# Tuning a minibinder for a restriction endonuclease subunit S

The target, from restriction endonuclease subunit S of Faecalibaculum rodentium: MEYPVRKLNELVTFRREVANCHKATIYDYISTENMLSDRGGVVEATNVPAKGKVKIFNKGDILISNIRPYFKKILKAKFDGYCSSDVLVLTPVSLSDEDYLYGVLSADTFFDYVTKTSKGTKMPRGDIDAIRNYSVPWPDHEMRTFIGEVYSTIDKKLDANKLINKNLAEFNFTGEKLREQ

The starting binder, a 73-residue helical miniprotein: MSKEFSEKEIEIAKELLVDHMMSTLSRSPDGRRLEKKLRDYMEENGDKFSREILKEILEIIEEEVEEIERRRR

In silico complex, binder last:
């Protein structure tokens, strides 16, 4: 071992809280369908579930689609809301590490690991036990803060799906709505 | 005031930053250009990893974003 690591399960809580689906709206509901591939963020939902339960997430949670992990659908929530059961909701144990963890989990290295350990062939799903055991590089707190600041700056200023790859001005959204900024 | 990071910590930071940049910036010519500038900067200056280096990394990012926005007008 050349540097310290921690298992992902030590660094985040995998949230399981649910609410009645009637609490969700197209403005605060996230599913694998309205998450964009390649860390592209999320667009407004076209519908919400008519029956059953939805998962709860809060601002700062990391949301990862658990279907076809090679699509690399991940975001850090900018608002409180609800999501489908196919979305993993990871709450950082320490809020000071949320940018670091989002950046680490956004990397191709993580998604390659999830893909390689996934179950199924036509519609692979991430193996939750394997994801819990993912080894996260865990340098000193000051270094994690530094790296997280660089990650956050790259993501905020470039908005990888909006400045580099396409014009998405109509699809930006903030903590009040999935669309607004 | 200034805390010196160990050689191992600096090595980890470089690997993590490169991994992130390859993951997020490699999909377009503009992103690849920024990734190359940041990688070259870190190779030339990476035996010292300090808050000054952080500031310069952030400035490189800011300047390239402004250039990208200018070209999209």
């Amino acid at each position: 071992m050349e540097y310290p690591v921690r298992k992902l399960n030590e660094l985040v809580t995998f949230r399981r809280e649910v609410a009645n689906c009637h609490k969700a709206t197209i403005y605060d509901y996230i599913s694998t369908e309205n998450m964009l591939s390649d860390r592209g963020g999320v667009v407004e939902a076209t519908n919400v579930p008519a029956k059953g339960k939805v998962k709860i997430f809060n601002k700062g949670d990391i949301l990862i689609s658990n279907i076809r992990p090679y699509f690399k659908k991940i975001l850090k929530a900018k608002f409180d809301g609800y999501c489908s059961s196919d979305v993993l909701v990871l709450t950082p144990v320490s809020l000071s590490d949320e940018d670091y963890l989002y950046g680490v989990l956004s990397a191709d290295t993580f998604f390659d690991y999830v893909t390689k350990t996934s179950k199924g062939t036509k519609m692979p799903r991430g193996d939750i036990d394997a994801i819990r055991n993912y080894s996260v590089p865990w340098p000193d707190h000051e270094m994690r803060t530094f790296i997280g600041e660089v990650y956050s700056t790259i993501d905020k200023k470039l908005d990888a799906n909006k400045l580099i790859n396409k014009n998405l001005a109509e699809f930006n959204f903030t903590g009040e709505k999935l669309r607004e900024q | 005031m200034s805390k010196e990071f160990s050689e191992k910590e600096i090595e980890i930071a470089k690997e993590l930053l490169v991994d992130h940049m390859m993951s997020t910036l490699s999909r377009s010519p503009d992103g690849r250009r920024l990734e190359k500038k940041l990688r070259d900067y870190m190779e030339e200056n990476g035996d010292k990893f300090s808050r000054e280096i952080l500031k310069e990394i952030l400035e490189i990012i800011e300047e390239e974003v402004e250039e990208i926005e200018r070209r999209r007008r």

The site is mostly helical. A largely hydrophobic stretch of the target runs from M143 through F146, I147, V150 and Y151 to I154, with Y3, R39, Y100 and D108 around it. The binder meets this surface mainly with its first and third helices. Residues numbered above 73 always belong to the target.

All structures and outcomes here are computed, and none has been checked by experiment. Each round makes substitutions in the parent sequence, the best design so far, and is compared with it.

## Round 1

Q: Is the L16Y, L17Y, L25V, R72Y variant predicted to bind the target worse?

A: Yes, far worse, and it is dropped. In the parent sequence, binder L16 rests on target Y100 and P137, L17 on I147, V150 and Y151, L25 on I154, and R72 on L163. The variant has no reliable pose. Adjacent tyrosines may crowd a surface that accommodates leucines, but no single substitution can be blamed.

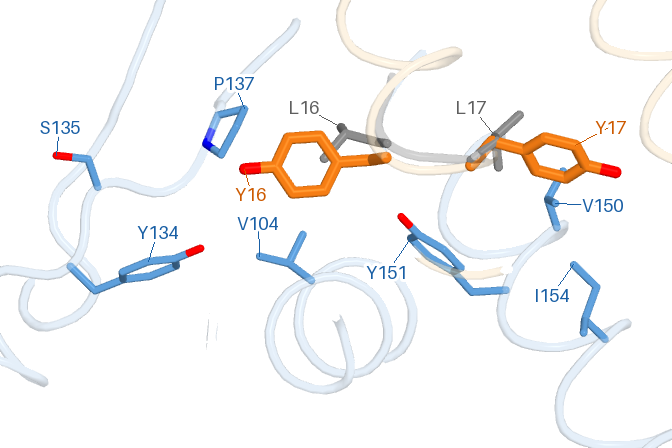
L16Y and L17Y near target P137, V150 and Y151, with old side chains gray, new ones orange and target residues blue. Each close-up shows one of several predicted models, with close polar atoms joined by dashes; the discussion ignores those that don't recur across predictions.

## Round 2

Q: Should H20Y with L58K be considered a predicted gain-of-binding variant?

A: Yes, the predicted gain is large. Binder H20 touches target Y151 and hydrogen-bonds to D155. Tyrosine gives up that bond, but its larger ring covers G103, S106, Y151 and I154. On helix 3, K58 keeps leucine's contact with target T153 and adds a salt bridge to E149.

Either change could plausibly outweigh the contacts lost elsewhere, between binder I12 and P139 and between R72 and L163. Both enter the parent sequence.

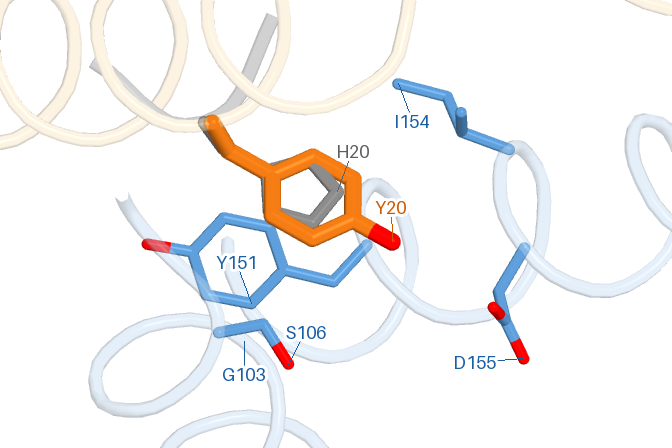
H20Y among target G103, S106, Y151, I154 and D155.

## Round 3

Q: Do L16Q, I53L and V65A bring about stronger predicted binding than the parent sequence has?

A: Yes, stronger binding is predicted, and all three carry forward. Binder Q16 stays against target P137, as leucine does, while hydrogen-bonding to target Y3 and Y100. An amide makes sense beside tyrosines, which offer polar partners in an otherwise greasy spot. L53 settles onto target F146, which isoleucine only grazes, and A65 retains the contact with K157. The credit cannot be divided among them.

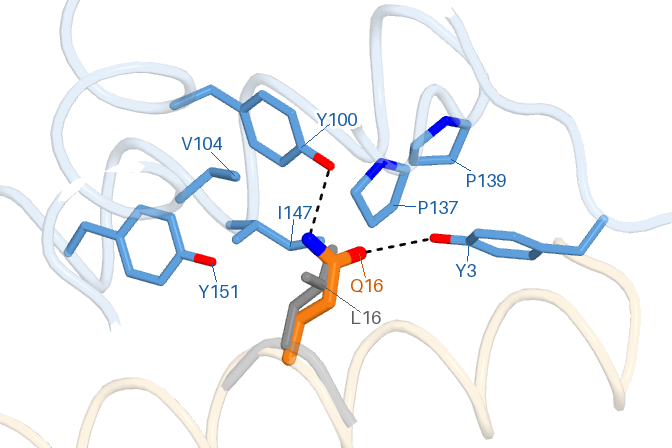
L16Q beside target Y3, Y100 and P137.

## Round 4

Q: Is the L17M, F49Y, L53F variant expected to be worse at binding than the parent sequence?

A: Yes, much worse, so it is set aside. Binder Y49 still meets target M143 and F146, and F53 still meets F146. The clearest change is at position 17 in helix 1, where methionine keeps V150 but trades I147 and Y151 for F146. Branched leucine may fill this hollow better, though the bulkier aromatics could also cost something.

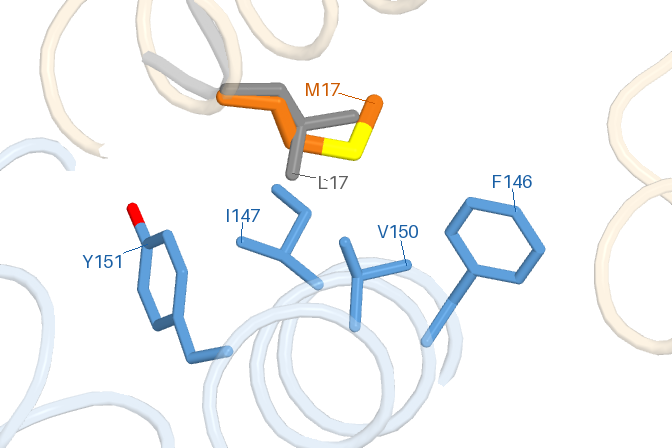
L17M with target F146, I147, V150 and Y151.

## Round 5

Q: In which direction are D19N, T24V, M42I and E52K predicted to shift affinity?

A: Upward; modelled affinity rises, and this becomes the parent sequence. The contacts do not explain why. Binder N19 loses aspartate's hydrogen bond to target T109. V24, like threonine, only brushes R39 and I154, and now L158 too. Positions 42 and 52 make no lasting target contact before or after.

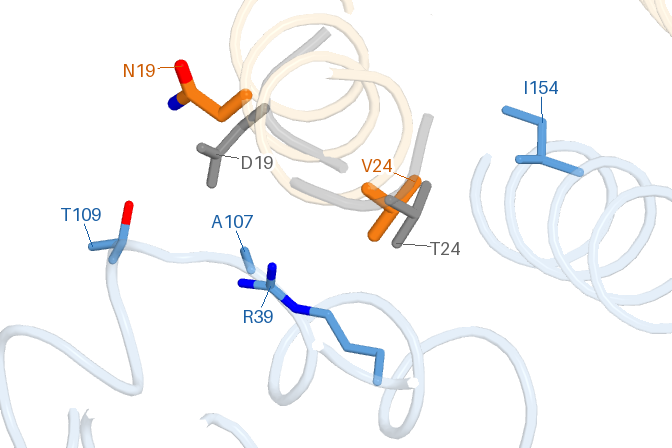
T24V and D19N near target R39, A107, T109 and I154.

## Round 6

Q: Is the Q16I, S23N, F49H, I61A variant going to bind worse in the prediction?

A: Yes, by a wide margin, and it is not kept. No dependable complex emerges, but the parent sequence shows what is at risk. Isoleucine cannot make binder Q16's side-chain hydrogen bonds. Asparagine enlarges S23, tucked against target A107 and D108. Histidine puts polarity against M143 and F146, and alanine probably falls short of I61's reach across T153, I154 and K157.

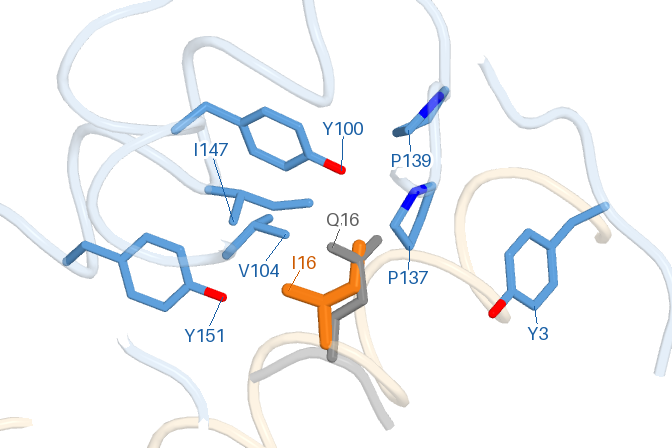
Q16I beside target Y3, Y100 and P137.

## Round 7

Q: Do M1R, A13V, Y20F and L38F add up to a predicted gain of binding?

A: No, predicted binding falls sharply, with no trustworthy pose, and the parent sequence stays. Binder Y20 hydrogen-bonds to the backbone of target Y151 there, which phenylalanine's side chain cannot do. Valine may crowd A13's place against M143 and I147. Arginine adds charge where binder M1 meets E142 and F146, and phenylalanine adds bulk where L38 skims I154. Any of these could contribute.

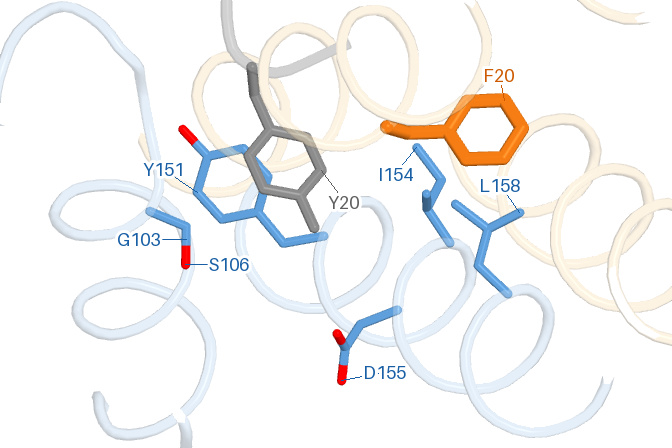
Y20F laid onto the earlier design's pose, near target G103, Y151 and I154.

## Round 8

Q: Do S50L and I57L bring about stronger modelled binding?

A: No, it weakens greatly, and both are left behind. In the parent sequence, binder S50 sits in a loop just within reach of target F146, while I57 lies against F146 and V150. More leucine looks reasonable on such a hydrophobic patch, yet the variant cannot be placed with confidence. This round alone does not separate the two substitutions.

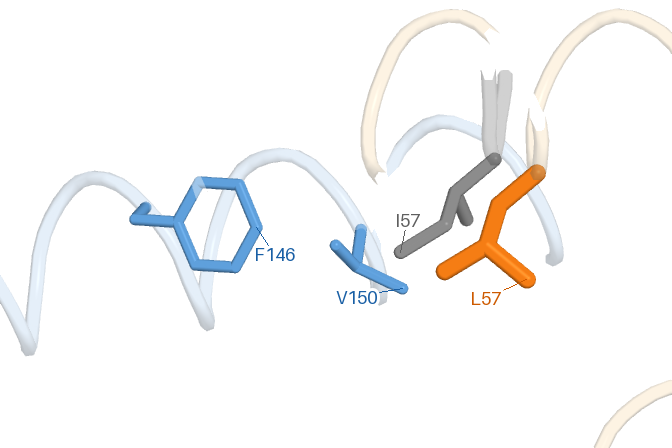
I57L next to target F146 and V150.

## Round 9

Q: Is the I12L, L53Q, K58M variant predicted to be a worse binder than the parent sequence?

A: Yes, far worse, and it is discarded. Binder L12 extends from target Y3 to P137 and P139, but the other changes give things up. Polar Q53 largely loses leucine's hold on F146. M58 still touches E149 but loses the salt bridge and the T153 contact. Binder Q16's hydrogen bond to target Y3 also goes. These losses probably outweigh the added packing.

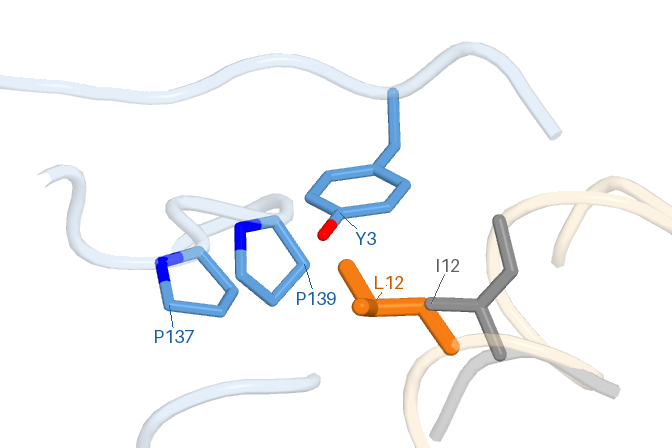
I12L with target Y3, P137 and P139.

## Round 10

Q: Which way should K3I, F5M, L54I and K58H move predicted affinity?

A: Steeply downward, so none is retained. Binder I3 exchanges lysine's salt bridge to target D140 for contact with E142 and F146. H58 hydrogen-bonds to T153 but gives up the bridge to E149. M5 keeps M143 while losing E142, and I54 keeps F146 while losing E149. Removing lysines from this acidic border is a plausible cause, though not an isolated one.

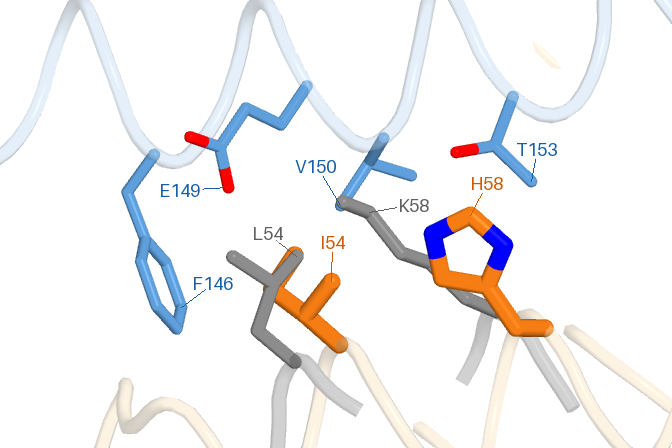
L54I and K58H along target F146, E149, V150 and T153.

## Round 11

Q: Is the K8E, G46K, S50L variant expected to bind worse?

A: Yes, much worse, and the parent sequence stands. Binder E8 meets target Y3, whereas lysine only brushes target M1 and E2. Position 46 stays off the target. L50 goes beyond serine's light touch to lie against M143 and F146, but binder M1 loses F146 and Q16 loses its bond to target Y3. Leucine may disturb its neighbours, or losing glycine may strain the loop.

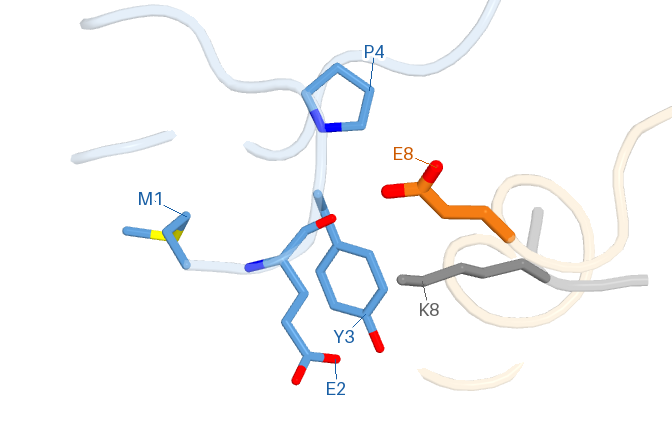
K8E near target M1, E2, Y3 and P4.

## Round 12

Q: Should S2N with S50L count as a gain-of-binding variant in the model?

A: No, it shows a large predicted loss and is dropped. Both binder serines are marginal contacts in the parent sequence, S2 with target E142 and S50 with F146, yet the variant finds no convincing pose. S50L has now fared badly with different partners each time, which suggests that this loop position has trouble accepting leucine.

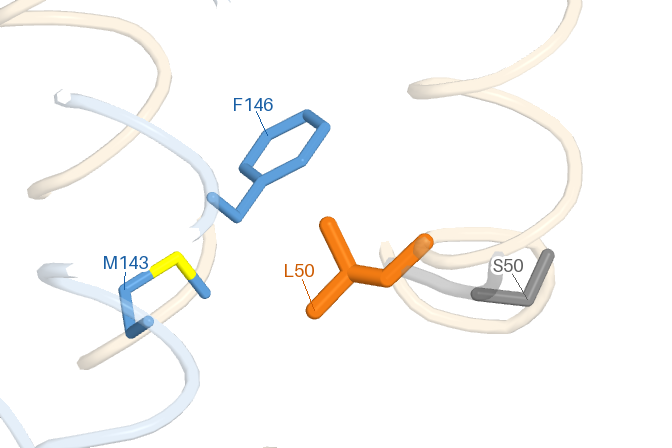
S50L beside target M143 and F146.

## Round 13

Q: Do K8E and I57L yield stronger predicted binding than the parent sequence?

A: No; predicted binding roughly matches it, and nothing is adopted. Binder E8 turns a glancing contact with target M1 into a firmer one. L57 keeps F146 but lets go of V150. Since both are tolerated here, S50L becomes the likelier cause in round 8, and K8E an unlikely one in round 11.

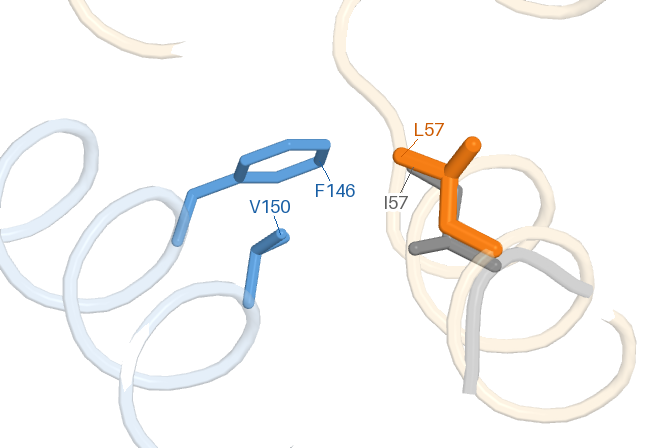
I57L against target F146 and V150.

## Round 14

Q: Is the S23G, L38F, I57E variant modelled as worse at binding?

A: Yes, far worse, with no reliable pose, and it is set aside. Binder S23 nestles against target A107 and D108 and hydrogen-bonds with R39 and D108. Glycine removes its side chain and may loosen the helix. Glutamate at 57 would place a charge against hydrophobic F146 and V150, a harsher change than leucine. L38F, near I154, again appears only alongside other suspects.

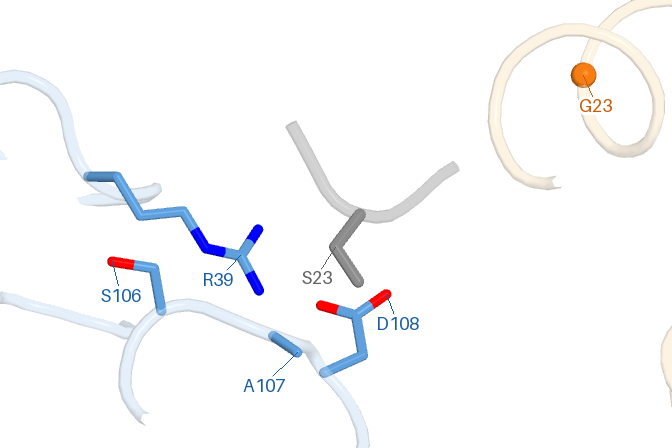
S23G laid onto the earlier design's pose, near target R39, S106, A107 and D108.

## Round 15

Q: Where do Y20H, V24I, R32K and E59R send predicted affinity?

A: Far downward, and the parent sequence is unchanged. Binder H20 keeps target G103 and Y151 but no longer reaches I154, and its backbone partner switches from Y151 to G103. I24 leans more firmly on R39 than valine does, while positions 32 and 59 stay off the target. Together with round 2, this points toward tyrosine at 20, without isolating it.

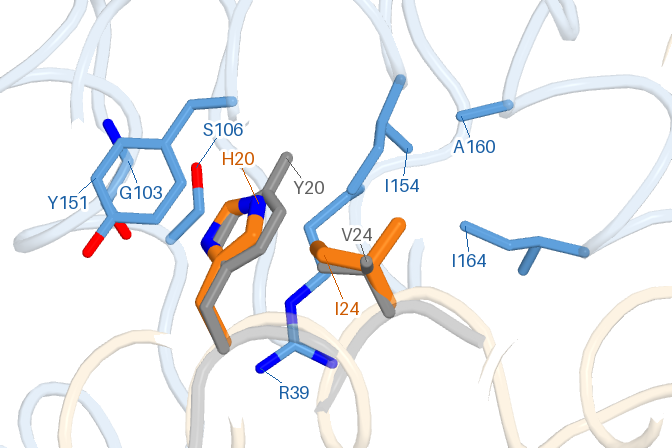
Y20H and V24I near target R39, G103, Y151 and I154.

## Round 16

Q: Is the I12A, S50L, I61V variant predicted to bind worse?

A: Yes, greatly so, and it is not carried forward. The complex is too uncertain to read. Alanine shortens the binder side chain that meets target Y3, and valine trims the one spanning T153, I154 and K157. With S50L also present, the loss says little about either truncation.

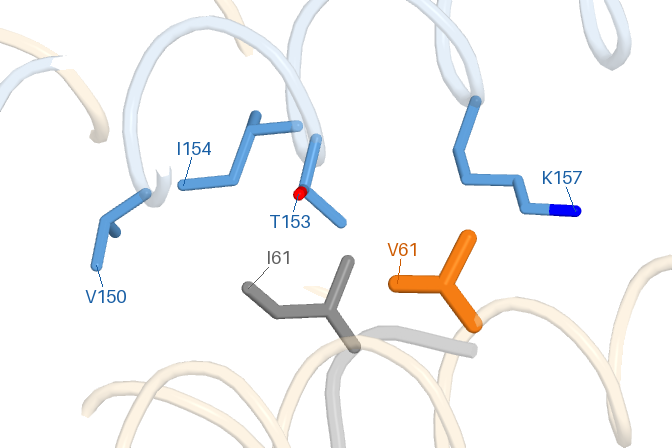
I61V near target V150, T153, I154 and K157.

## Round 17

Q: Should K8E with I12A be considered a predicted gain-of-binding variant?

A: No, the predicted effect is about neutral, so the parent sequence stays. Binder E8 again moves from brushing target M1 to resting on it. A12 still touches target Y3, and Q16 adds contact with Y100 and a hydrogen bond to Y151. Position 12 apparently needs little bulk, which shifts suspicion in round 16 toward S50L or I61V.

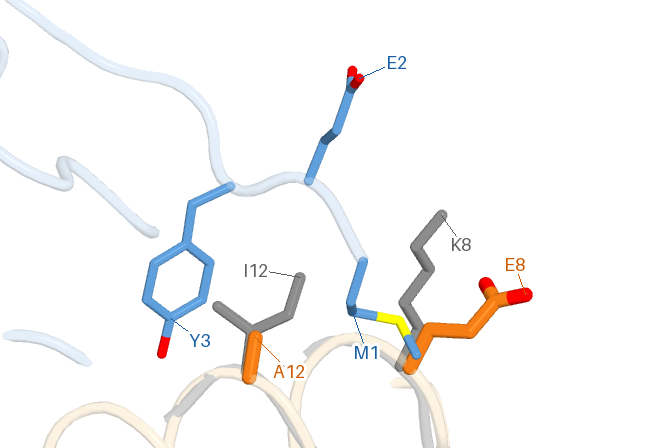
I12A and K8E beside target M1, E2 and Y3.

## What this target wants

The best design comes from round 5 and carries L16Q, D19N, H20Y, T24V, M42I, E52K, I53L, L58K and V65A. Its modelled interface is confident, and its predicted binding is far better than at the start.

The final sequence: MSKEFSEKEIEIAKEQLVNYMMSVLSRSPDGRRLEKKLRDYIEENGDKFSRKLLKEIKEIIEEEAEEIERRRR

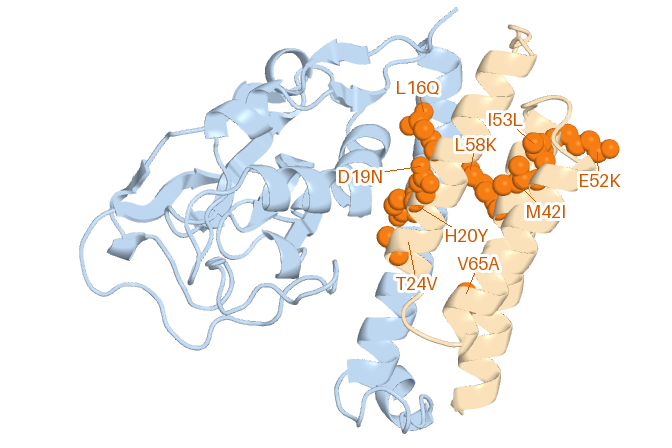
The final complex, with the target pale blue, the binder pale orange and side chains that differ from the start as orange spheres.

The predictions favor hydrophobic cover along the target helix from M143 to I154. On the binder, that means a small A13, leucine at 17, phenylalanine at 49, and aliphatic side chains at 53, 54, 57 and 61, with target F146 a shared landing point.

Around that core, they favor specific polar partners: binder Q16 for target Y3 and Y100, Y20 for the Y151 backbone and nearby surface, a compact S23 beside D108, and lysines at 3 and 58 for D140 and E149. Binder positions 8 and 12 appear forgiving.

Because substitutions always come in groups, the warnings are inferences. The most consistent is to avoid leucine at binder position 50. The predictions also discourage replacing L17 or Y20, removing the salt-bridging lysines, and setting polar or charged side chains against target F146 and V150.